# A minibinder against the PA domain of SBT5.5

The surface we examined was a patch of largely hydrophobic strands, bordered by loops and by helices carrying charged side chains. It belonged to the PA domain of the Arabidopsis thaliana subtilisin-like protease SBT5.5, and a 63-residue minibinder covered it.

The target sequence was: YAPLVYAPDVVVPGVSRNDAMLCLPNALSPDHVRGKVVLCLRGYGSGSTIGKGLEVKRAGGVGMILANSRDNDAFDVESHFVPTALVFSSTVDRIL

The binder began as: GPKEYHLDPSIVEEYLELLKKEVSPEVYEFALKKRDEARKKGKSPQEILILLIQAYQYAKANR

Co-folded model of the target and the binder:
């Protein structure tokens, strides 16, 4: 049973909560992520999301929920380093 | 420690209803089986949701 954590809540000291929220490299604390699913925000940018999954895996996470910030299909497919689901922003509202 | 979230099990059922409208009956039946197997293994709703969405996404990509 893997609980869910919100990425800004598991930020490494000295790193911004915004960087953690986007699951940027080295932003997540392994001590708080290990064995858990991490909720990351995709952000509005057009950049690759593969790096976010890599960071979650590096921190010991077992999965990632990646929240879309705009009205588009939640089912874009990428090969992620951890099991990953892309969800609508409204799903985040039900979580937080 | 950081706050831990535990999604309501109903979110899994909601995604299954969306899948039913978007995929073939064969893929939908597979998703139901995956949900049941994961629940029997004690997987959390968030873990089950990831499995279902991954299965859907891979099915769409490999059409």
């Amino acid at each position: 049973y893997a609980p869910l954590v919100y990425a800004p809540d598991v930020v490494v000291p000295g790193v911004s909560r915004n960087d953690a929220m986007l699951c940027l490299p080295n932003a997540l604390s392994p001590d708080h992520v290990r064995g858990k699913v991490v909720l990351c925000l995709r952000g509005y940018g057009s950049g690759s999301t593969i790096g976010k999954g890599l960071e979650v895996k590096r921190a010991g996470g077992v999965g990632m929920i990646l929240a879309n910030s705009r009205d588009n299909d939640a089912f874009d497919v990428e090969s992620h380093f951890v099991p990953t689901a892309l969800v609508f922003s409204s799903t985040v509202d039900r979580i937080l | 420690g950081p706050k831990e979230y535990h999604l309501d099990p109903s979110i899994v059922e909601e995604y299954l209803e969306l899948l039913k409208k978007e995929v073939s009956p064969e893929v939908y039946e597979f998703a139901l089986k995956k949900r049941d197997e994961a629940r029997k293994k004690g997987k959390s709703p968030q873990e089950i949701l990831i499995l279902l969405i991954q299965a859907y996404q891979y099915a769409k990509a490999n059409r």

Every structure and outcome here was a computed prediction, not a laboratory measurement. Each mutant carried changes to the binder and was compared with the parent sequence, the best design up to that point.

## H6Y, I50V and Q54E

With H6Y, I50V and Q54E, the modelled binder may well have bound less avidly. Y6 lost histidine's hydrogen bond to target Y1. In binder helix 3, the shorter V50 no longer reached target V37, G63, I65 or A85, and E54 let go of target P83. Any of these losses could have mattered, and the parent sequence stayed.

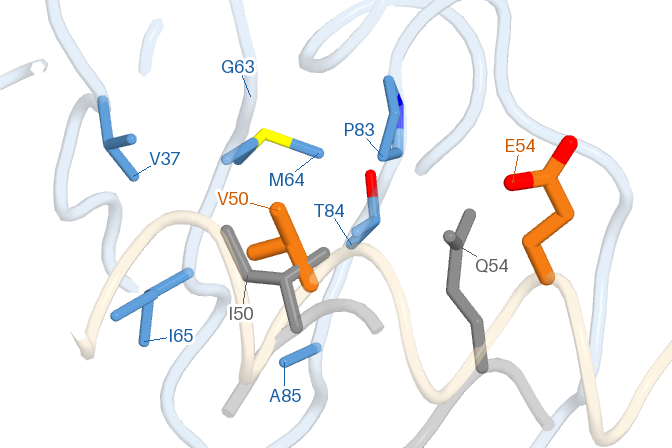
I50V and Q54E near target V37, I65 and P83, with old side chains gray, new ones orange and target residues blue. Throughout, dashed lines are the polar contacts of just the one model drawn; some don't hold up in repeat predictions, and the text doesn't count them.

## P2E, H6Y and Y15M

Following P2E, H6Y and Y15M, predicted binding was weaker. E2, in the binder's opening loop, added a hydrogen bond to target H32 and a salt bridge to target K36. But Y6 again lacked the bond to target Y1, and M15 lost tyrosine's faint contacts around target F75. Apparently the new polar pairs did not compensate, so nothing was kept.

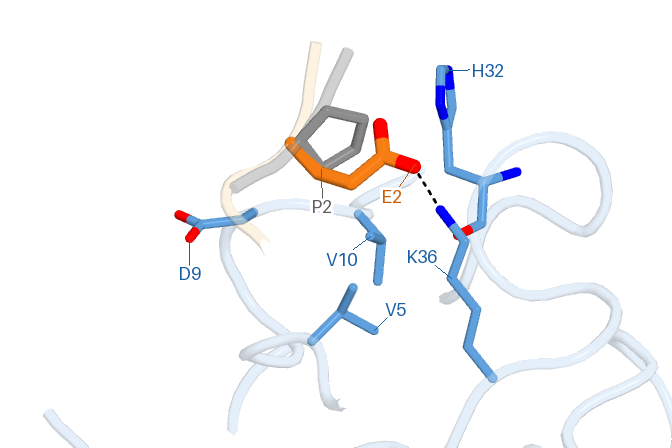
P2E beside target D9, V10, H32 and K36.

## I50V and Q54E

It seemed that I50V and Q54E, placed in the parent sequence, were probably unfavorable to predicted binding. V50 kept target P83, T84 and A85 but lost V37, G63 and I65, while E54 found no lasting partner. The pair, which was dropped, thus looked costly even without H6Y.

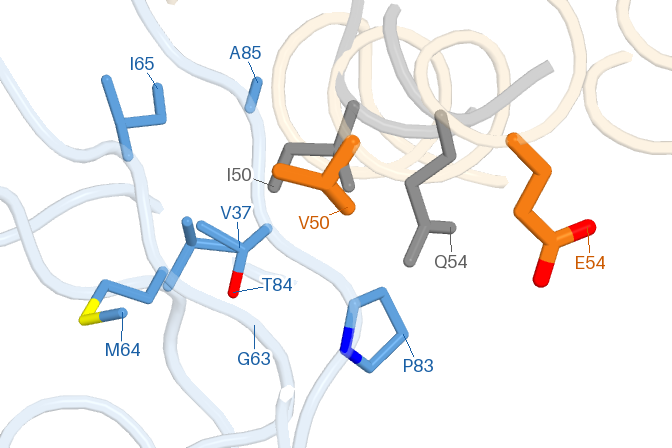
I50V and Q54E facing target V37, I65, P83 and A85.

## G42T and E47Y

Following G42T and E47Y, the computed complex was far less stable. Binder G42 had only grazed target Y1, whereas E47, in helix 3, had hydrogen-bonded to the backbone of target A2. This rejected mutant could not be placed reliably, so crowding by tyrosine or strain in a loop deprived of glycine remained guesses.

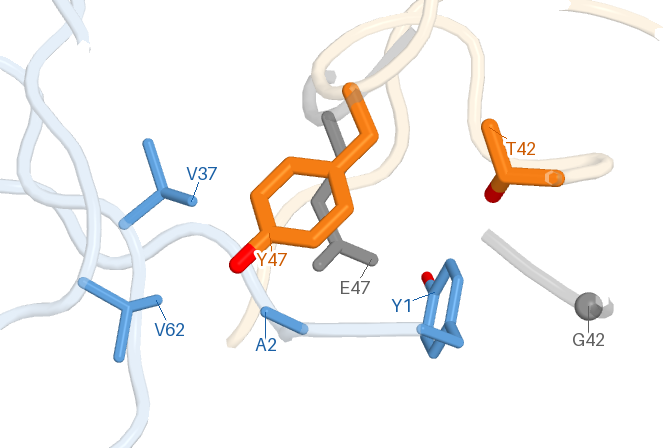
E47Y and G42T near target Y1, A2 and V37.

## K43M, I50V and Q54E

Setting K43M, I50V and Q54E against the parent sequence gave the predicted advantage to the parent, which stayed. Binder loop residue 43 only brushed target Y1, as either lysine or methionine. V50 again lost reach, but E54 still touched target P83, so losing that contact could not explain every setback with this pair.

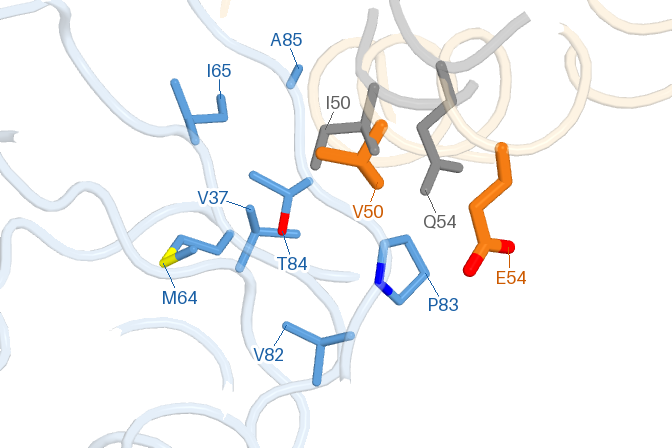
I50V and Q54E beside target I65, P83, T84 and A85.

## E4I and S44L

When E4I and S44L went into the binder, predicted affinity rose. I4 still lay against target P3 but gave up the salt bridge to target K36. L44 stayed against target Y1, without serine's hydrogen bond to the target A2 backbone. Meanwhile, binder Y5 gained contact with target V5 and a hydrogen bond to target D9. Hydrophobic side chains perhaps seated these loops better, and both changes entered the parent sequence.

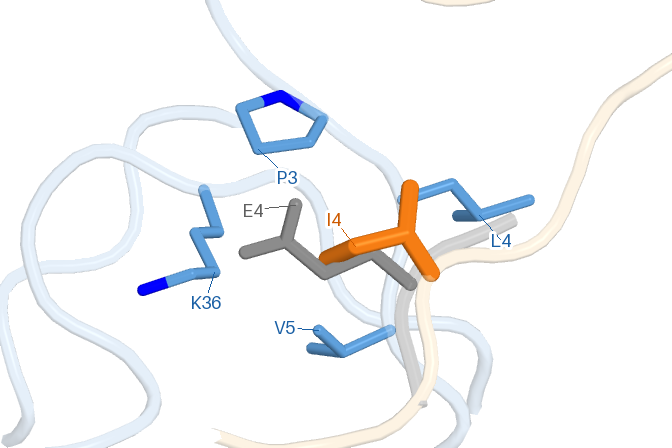
E4I alongside target P3, L4, V5 and K36.

## P2W, I4W and I53K

With P2W, I4W and I53K, the binder was expected to bind far less avidly. Binder P2 had rested on target V5, V10 and H32, I4 on target P3, and I53 on target P83, T84 and A85. No trustworthy arrangement emerged, and the mutant was dropped. The bulky rings, or a charge against a largely nonpolar patch, might have been responsible.

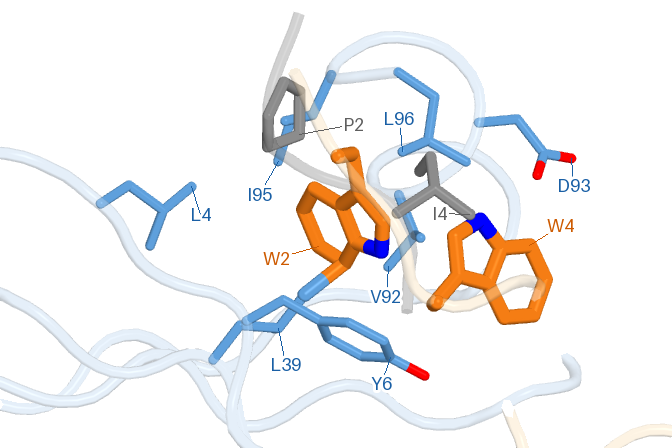
P2W and I4W, with the old binder laid onto the new pose, near target L4, Y6, I95 and L96.

## I50V

Following I50V alone, the binder was predicted to bind slightly more strongly. Valine retained target P83 while losing V37, V62 and G63, so the contacts did not explain the gain. The change was carried forward. Suspicion for the earlier setbacks shifted toward Q54E, although those mutants had a different parent sequence.

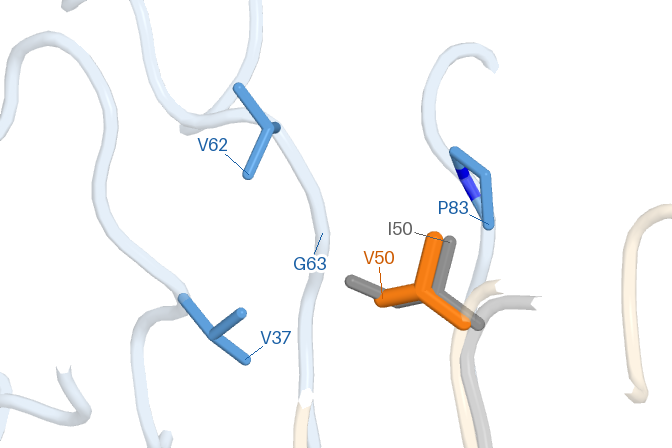
I50V near target V37, V62, G63 and P83.

## S10E, Y15F and L18N

It seemed that S10E, Y15F and L18N, all in helix 1, were together inconsequential for predicted binding. E10 exchanged a hydrogen bond to target R94 for a salt bridge. F15 held target F75 and A85 without the hydroxyl, and N18 kept target F75 but lost F88. Gains and losses may have cancelled, and the parent sequence stayed.

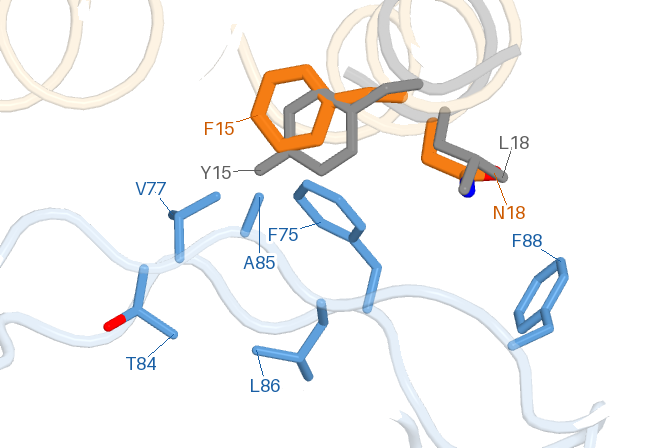
Y15F and L18N near target F75, A85 and F88.

## L44S

Following L44S, the modelled complex was less stable. Serine regained its hydrogen bond to the target A2 backbone, yet binder L7 lost target L4 and binder S10 lost its bond to target R94. This reversal isolated a preference for leucine in this parent sequence, perhaps because it better covered the ring of target Y1. Leucine stayed.

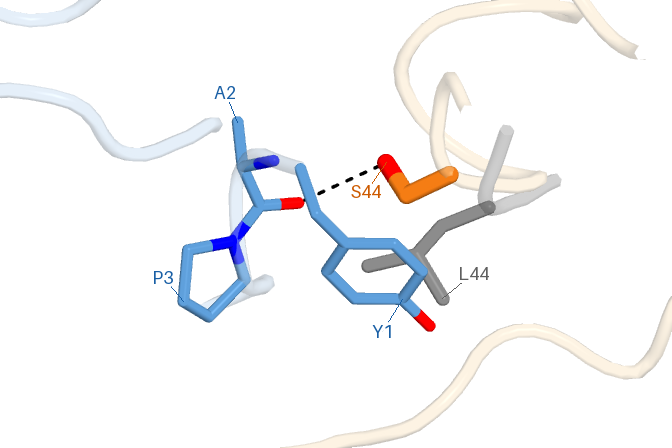
L44S beside target Y1, A2 and P3.

## L7I and Q54E

Comparing L7I and Q54E with the parent sequence, the predicted advantage went to the parent. In the opening loop, I7 retained target L4 and I95 but lost I65, while E54 slipped from target P83. Neither was kept. Every mutant containing Q54E had trailed or probably trailed, suggesting that a negative charge suited this spot poorly, though it was never tested alone.

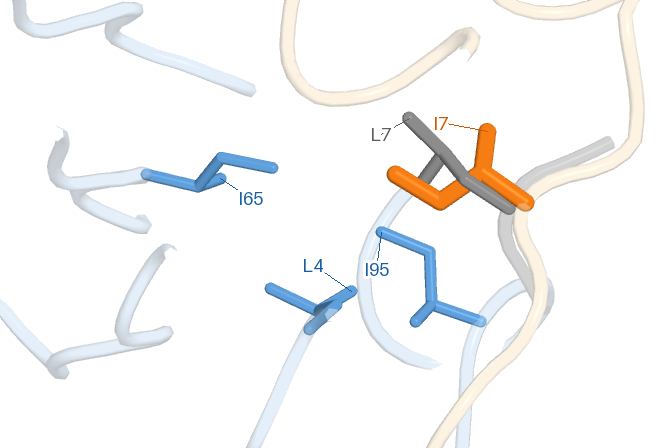
L7I among target L4, I65 and I95.

## E14W, E47M and Q57Y

When E14W, E47M and Q57Y went into the binder, computed affinity fell. W14 spread over target S90, T91 and R94 but sacrificed the salt bridge to R94. M47 lost glutamate's hydrogen bonds to the backbone of target Y1 and A2, while Y57 settled against target V77. The added packing apparently did not repay those polar losses, and the changes were dropped.

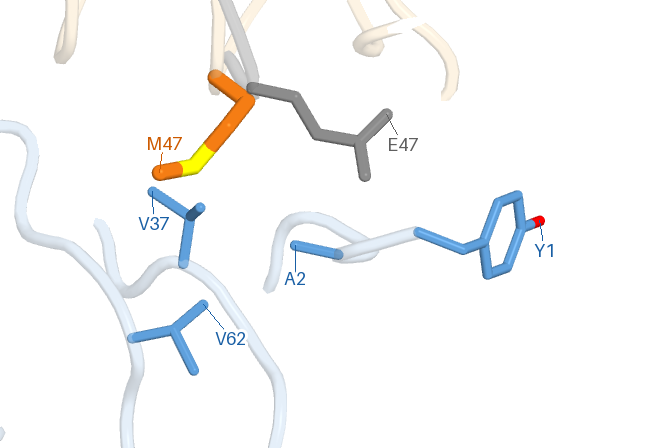
E47M near target Y1, A2, V37 and V62.

## V50Y

With V50Y, the binder was predicted to bind far less avidly. Valine had sat against target P83, whereas tyrosine yielded no dependable placement and was rejected. Since both valine and isoleucine had fitted here, the ring was plausibly too large for the space.

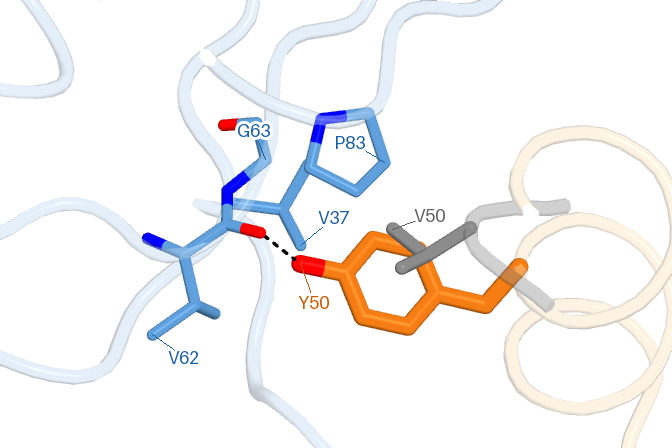
V50Y near target V37, V62, G63 and P83.

## L7I, L44S and I53G

Following L7I, L44S and I53G, predicted binding was stronger. I7 again lost target I65, and S44 recovered its bond to the target A2 backbone. G53 merely skimmed target T84 and A85, where isoleucine had rested, while binder L49 gained target I65 and binder Q46 gained target P3.

Removing bulk at position 53 may have let helix 3 settle differently. L44S had lost alone and L7I had lost alongside Q54E, which pointed toward I53G, but no mutant isolated it. All three changes were kept.

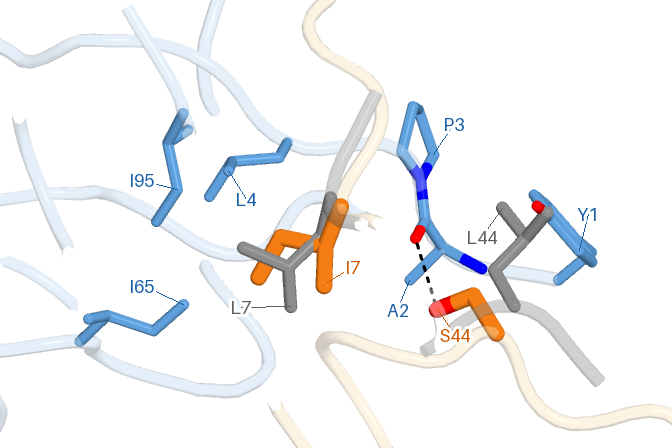
L7I and L44S near target Y1, A2, L4, I65 and I95.

## What this target asked of a binder

The best design carried E4I, L7I, I50V and I53G, with serine restored at position 44, and was predicted to bind far better than the starting binder.

Its sequence was: GPKIYHIDPSIVEEYLELLKKEVSPEVYEFALKKRDEARKKGKSPQEILVLLGQAYQYAKANR

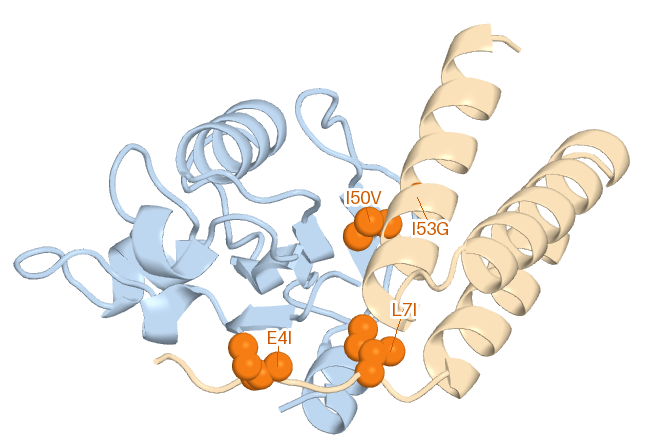
The whole final complex, with the target pale blue, the binder pale orange and side chains differing from the start as orange spheres.

The predictions favored a largely hydrophobic opening loop, with binder I4 against target P3, Y5 pairing its backbone with target L4, and I7 meeting target L4 and I95. In helix 1, binder S10 and E14 offered polar partners to target R94, while Y15 and L18 covered target F75. Binder S44, Q46 and E47 hydrogen-bonded to the target A2 backbone, although leucine had won the only isolated comparison at position 44.

Along helix 3, they favored modest side chains facing target P83 through A85: valine at binder position 50, neutral glutamine at 54 and, in combination at least, glycine at 53. They argued directly against tyrosine at 50. Less directly, through combined changes, they discouraged charge at 53 or 54, tryptophans at 2 and 4, and replacing the glutamates at 14 and 47.